# Designing a nanobody against an anti-sigma factor

The target is an anti-sigma factor from Actinomycetota, possibly a single domain of it.

Target sequence: MISMVGAGSERDARASIELQPQDEAGNWPMQVLVRGLEPSRDRDDFYELWLTRDGRTIASCGRFIVAGGLTTVQLSVPYGLRRYDGWVVTRAGSDEILLTTS

Starting nanobody, numbered sequentially along the chain: EVQLVESGGGLVQAGGSLRLSCAASGFLDDNRTDTWYRQAPGKEREWVAAISYYGLTDYADSVKGRFTISRDNSKNTVYLQMNSLKPEDTAVYYCNVLVNDPYSPNGLYWGQGTQVTVSS

Folding the sequences together gives this model.
Amino acid sequence: MISMVGAGSERDARASIELQPQDEAGNWPMQVLVRGLEPSRDRDDFYELWLTRDGRTIASCGRFIVAGGLTTVQLSVPYGLRRYDGWVVTRAGSDEILLTTS
Amino acid sequence: EVQLVESGGGLVQAGGSLRLSCAASGFLDDNRTDTWYRQAPGKEREWVAAISYYGLTDYADSVKGRFTISRDNSKNTVYLQMNSLKPEDTAVYYCNVLVNDPYSPNGLYWGQGTQVTVSS
Repeated sequence: MISMVGAGSERDARASIELQPQDEAGNWPMQVLVRGLEPSRDRDDFYELWLTRDGRTIASCGRFIVAGGLTTVQLSVPYGLRRYDGWVVTRAGSDEILLTTS
Repeated sequence: EVQLVESGGGLVQAGGSLRLSCAASGFLDDNRTDTWYRQAPGKEREWVAAISYYGLTDYADSVKGRFTISRDNSKNTVYLQMNSLKPEDTAVYYCNVLVNDPYSPNGLYWGQGTQVTVSS
């Protein structure tokens, strides 16, 4: 269980990441539970989960949209996770970090 | 094609109860969030209650303790049990399904709405 807390303009947002066992193709499925982000108005109004290293946003884990209240997100990544030390969420087209593990 | 059909709305006296239903077709179980919204005349649509596929729930403060969201996976139907109704609960209630899928486009689906009217 990896916990994320709000930063920047979304201070009250929260998320958790539960990593699932690596699948037969070598991907790492994960379930993300998120609440408190501004609800998406359409599917182009998305957020993105990223892996970080040494304070740098490095690799995308996928895009998602959110509803009011709790949203469940299933993502899957093909990366070796040992190369990274953190996670962040950003809004589409923005460098602003909305959720972080660090 | 995804379709959502709400039912169970009507006229009820303050303090009464109603149960809304939202029957859905074609959803992915693990990527789905079901949400009830409402919109009163002259107001913006607001979320009311949400439920994940695994049964985690969330409620707006204005309905906590009075409304309960639940889902019957065998019927692919989401319910909103509304107790201790107040005139300010008068609104059109909409069900919404949001699907986040890493292998296909995300889905955002709305029902047509069902009217709830609470008289004093």

All structures and effects on binding here were computed, and none has been tested by experiment.

## Trial 1: L98F

The binder's L98, in CDR3, rested against the target loop residues I65, V66 and A67. With phenylalanine there, the design was predicted to bind far more weakly, and the parent stayed. The model found no reliable placement for the variant, perhaps because a rigid ring was too bulky for this spot.

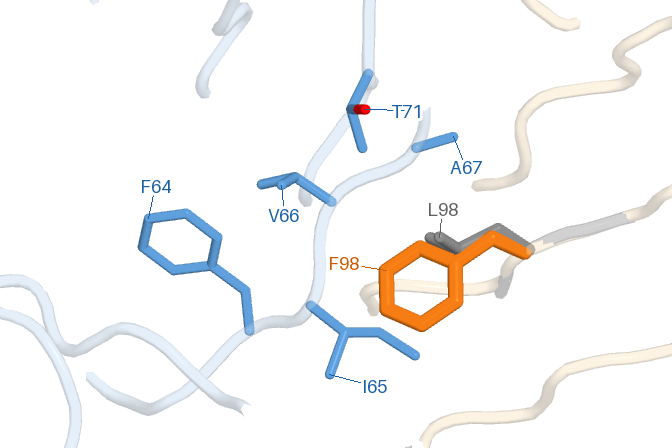
L98F overlaid on the parent's pose near target F64 to A67 and T71, with the old side chain gray, the new one orange and target residues blue. The close-ups each come from a single predicted structure, whose polar contacts are dashed; the description keeps to bonds found in a majority of the models.

## Trial 2: D58Y

In CDR2, D58 formed a salt bridge with the target's R35, lay against L70 and hydrogen-bonded to its backbone. The calculation strongly disfavored tyrosine, so the change was dropped. No dependable binding pose emerged; losing the negative charge opposite R35 was a likely cause.

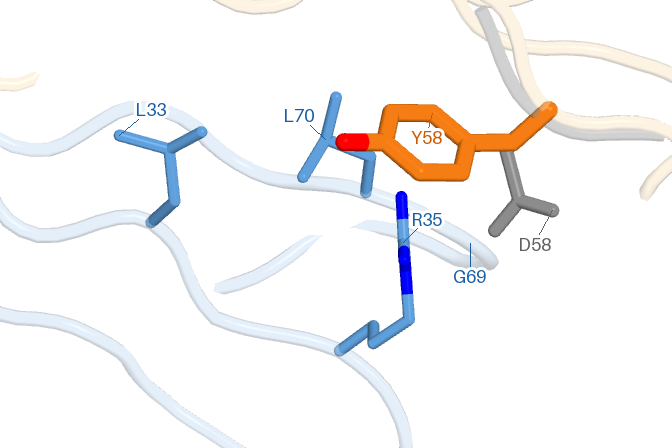
D58Y overlaid on the parent's pose, with target L33, R35, G69 and L70.

## Trial 3: L98I

L98, beside the target's I65, V66 and A67, was next changed to its isomer, isoleucine. This was expected to help, and the variant became the parent. I98 kept those neighbors and reached the target's T71, while the binder's L108 gained contact with I65. Branching closer to the backbone may have improved the nonpolar fit without adding the bulk of phenylalanine.

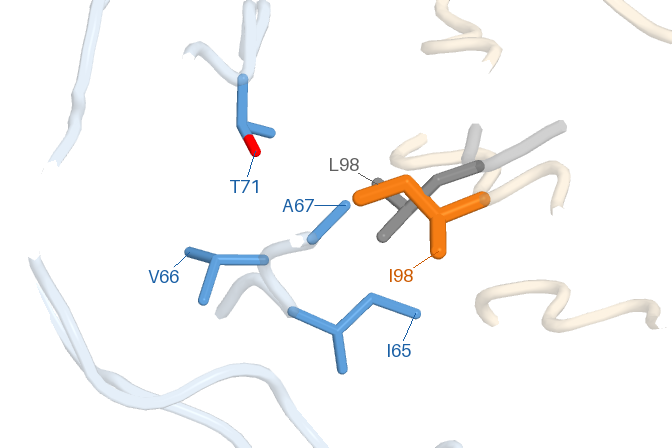
L98I with target I65, V66, A67 and T71.

## Trial 4: L56I

The same swap was made at L56 in CDR2, which touched the target's L33 and L70. Predicted binding was about the same, and the parent was kept. I56 held on to L70 but lost L33, suggesting some tolerance in how a nonpolar side chain met this strand surface.

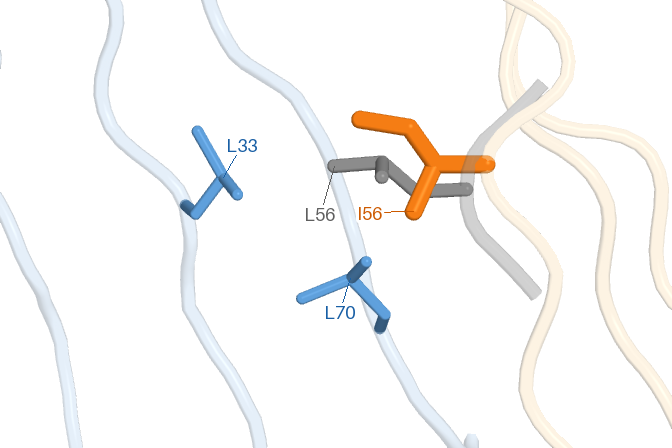
L56I with target L33 and L70.

## Trial 5: L108K

L108, late in CDR3, sat against the target's D42 and I65. By the model, the lysine variant was much less likely to bind, and it was discarded. Its placement was too uncertain to assign contacts. Lysine might seem a natural partner for D42, but that aspartate lies between R41 and R43, which could repel it, and a charge would suit I65 poorly.

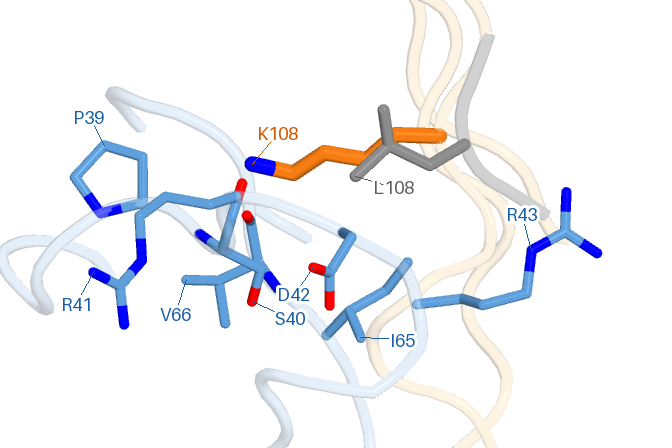
L108K overlaid on the parent's pose, with target P39 to R43, I65 and V66.

## Trial 6: L108N

Asparagine, neutral but polar, then replaced the same leucine next to the target's D42 and I65. The change was expected to hurt and was not kept. N108 only grazed I65. Elsewhere, the binder's Y54 gained a hydrogen bond to Q31, and its L56 lost contact with L33. Together with the lysine result, this pointed to a preference for a nonpolar side chain at 108.

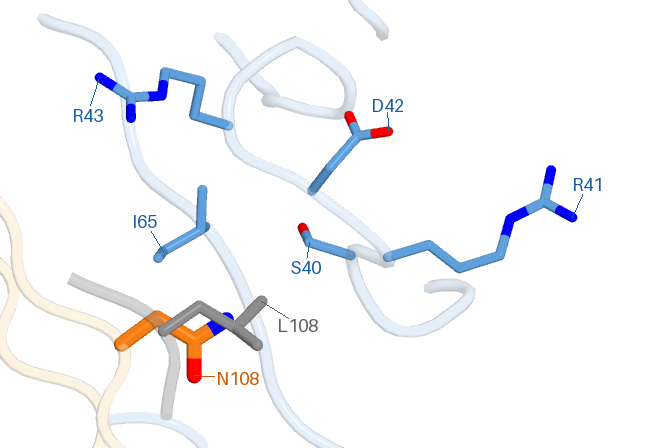
L108N with target S40 to R43 and I65.

## Trial 7: N100S

N100 in CDR3 nestled against the target's F64 and V73 and hydrogen-bonded to the backbone of I65. Serine was heavily disfavored by the calculation, leaving the parent in place. The model could not settle on a pose. Serine may have been too short to fill the space and reach that backbone.

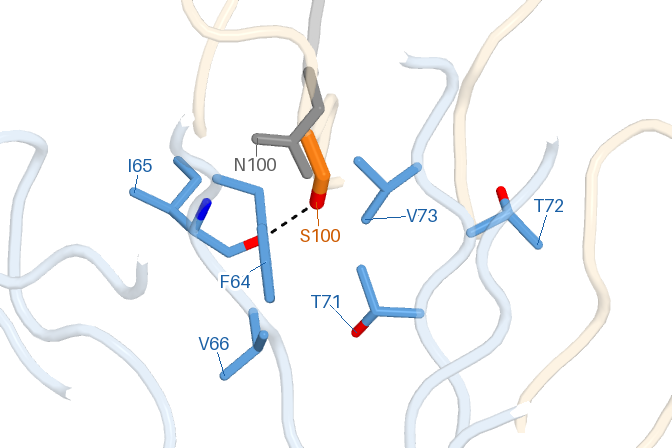
N100S with target F64 to V66 and T71 to V73.

## Trial 8: N96M

At the base of CDR3, N96 made only glancing contact with the target's A67. The methionine variant was predicted to bind more tightly and took over as the parent, carrying L98I with it. M96 settled against A67, plausibly because a longer, nonpolar side chain suited alanine's methyl group. The binder's N106 also gained a hydrogen bond to the backbone of R63, while its Y54 largely lost contact with Q31.

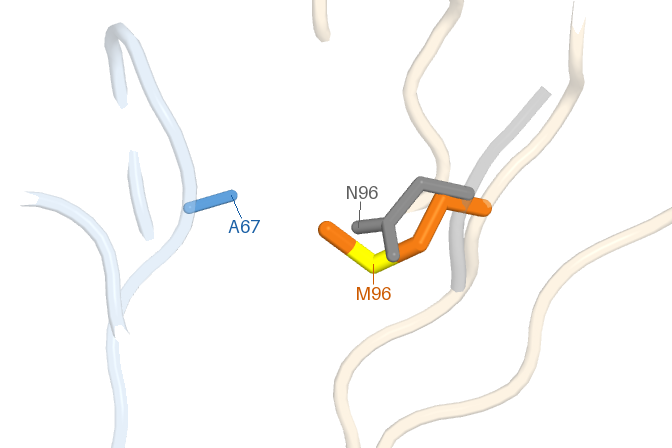
N96M with target A67.

## Trial 9: D29S

D29 in CDR1 had no consistent contact with the target. Serine made the design more likely to bind, by the model, so D29S joined N96M and L98I in the parent. S29 had no lasting contact either, so the contacts did not explain the gain. An effect on loop shape or overall charge was possible.

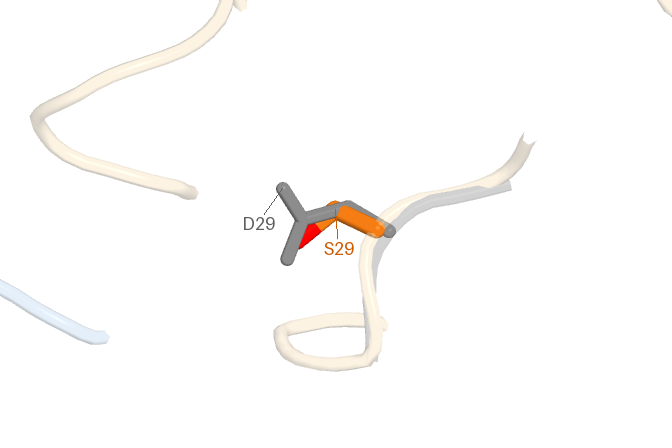
D29S, with no target residue close enough to be drawn.

## Trial 10: Y54F

By now, Y54 in CDR2 merely brushed the target's Q31. Removing its hydroxyl left predicted binding essentially unchanged, and the parent stood. F54 brushed Q31 just as lightly, so the hydroxyl probably contributed little.

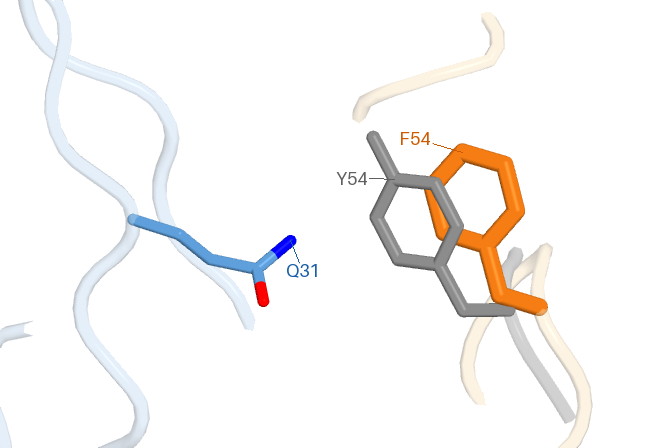
Y54F with target Q31.

## Trial 11: Y103T

Y103 in CDR3 formed a hydrogen bond with the target's S76. With threonine, the design was predicted to bind more weakly, and tyrosine was retained. T103 had no stable target contact; it also has a hydroxyl, but probably lacked the reach. The binder's M96, whose contact with A67 came and went between models, regained it here.

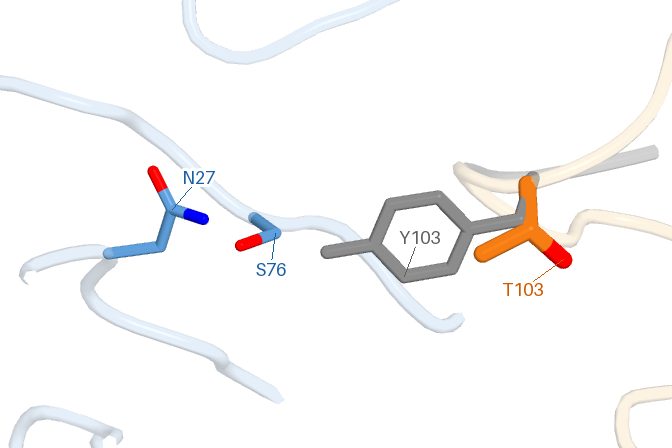
Y103T with target N27 and S76.

## Trial 12: G107R

G107 in CDR3 lightly touched the target's I65. The calculation disfavored arginine, and the parent remained. R107 likewise only skimmed I65, and the binder's M96 again met A67. These contacts did not account for the loss, though the added bulk or positive charge may have been unwelcome.

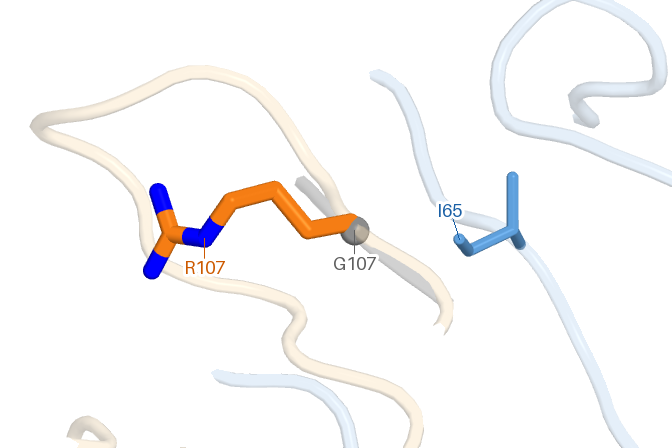
G107R with target I65.

## Trial 13: L56I

L56I was tried again on the current parent, in which L56 leaned on the target's L33. Once more it was expected to make little difference and was not adopted. I56 touched both L33 and L70 this time, and the binder's M96 contacted A67. Leucine and isoleucine appeared interchangeable here, even as their exact contacts shifted.

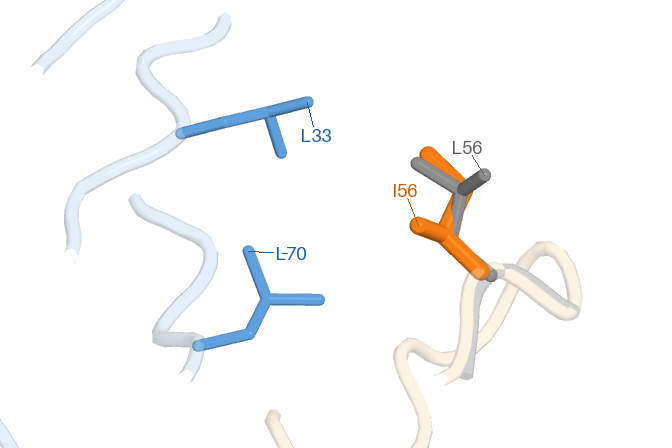
L56I on the later parent, with target L33 and L70.

## Trial 14: D58M

D58 still paired with the target's R35, touched L70 and bonded to its backbone. Methionine was expected to hurt badly and was rejected. M58 lay against G69 and L70, and the binder's M96 against A67, but the salt bridge and backbone hydrogen bond were gone. As with tyrosine, a larger uncharged side chain apparently could not stand in for the carboxylate.

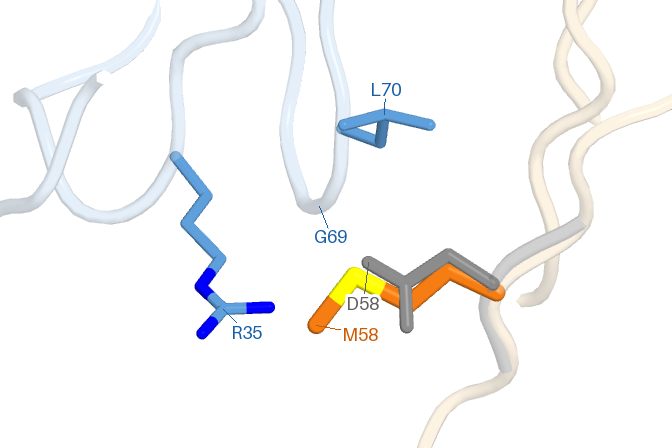
D58M with target R35, G69 and L70.

## Trial 15: G107S

Serine replaced G107, at the fringe of the target's I65. The calculation had no real preference, so glycine stayed. S107 made the same faint contact. The position evidently tolerated a small side chain, which suggested that arginine's cost came from its size or charge rather than from the loss of glycine.

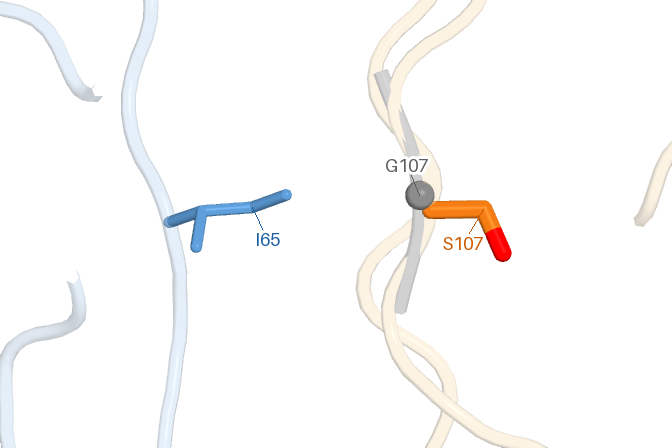
G107S with target I65.

## Trial 16: L108I

In this parent, L108 only loosely touched the target's S40, R41, D42 and I65. The isoleucine variant was predicted to bind about as tightly and was not carried forward. I108 made firmer contact with S40, D42 and I65, without an evident benefit. Staying nonpolar probably spared it the penalties of lysine and asparagine.

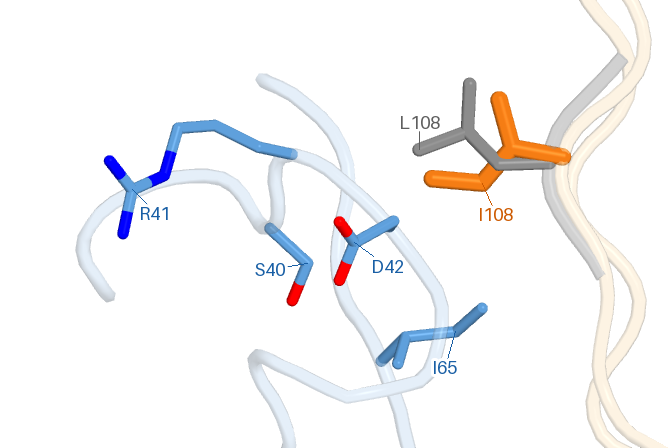
L108I with target S40, R41, D42 and I65.

## The final design

The best design was D29S/N96M/L98I. It had a confidently modeled interface and was predicted to bind far more tightly than the starting nanobody.

Final sequence: EVQLVESGGGLVQAGGSLRLSCAASGFLSDNRTDTWYRQAPGKEREWVAAISYYGLTDYADSVKGRFTISRDNSKNTVYLQMNSLKPEDTAVYYCMVIVNDPYSPNGLYWGQGTQVTVSS

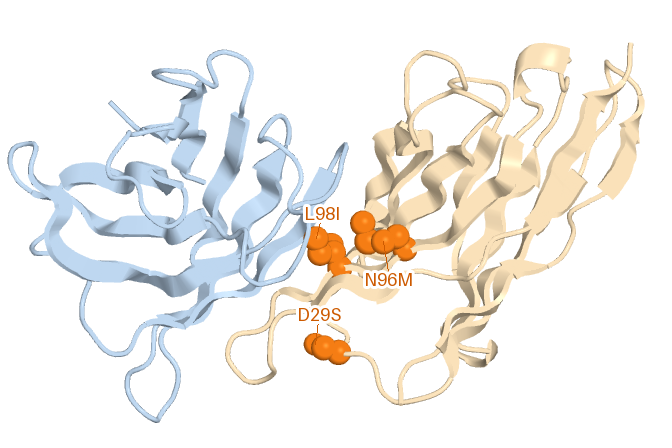
The final complex, with the target pale blue, the binder pale orange and the side chains that differ from the start as orange spheres.

## What this target wants from a binder

The predictions favored nonpolar side chains along the target's I65 to A67 loop: isoleucine at binder position 98, methionine at 96, and leucine or isoleucine at 108. Either leucine or isoleucine also served at 56, beside the target's L33 and L70.

They also favored keeping specific polar partners: the binder's D58 for R35 and the L70 backbone, N100 for the I65 backbone next to F64 and V73, and Y103 for S76. Serine was preferred to aspartate at 29, for reasons the contacts did not reveal.

Other modeled contacts were never varied, so their importance was untested. The binder's Y37 and W47 bonded to the backbone of G68, N31 to T33 lined the strand from T71 to Q74, P102 covered Q74 to S76, and N106 met R63 and I65.

The calculations argued most strongly against phenylalanine at 98, large uncharged residues at 58, serine at 100 and lysine at 108. They also disfavored asparagine at 108, threonine at 103 and arginine at 107.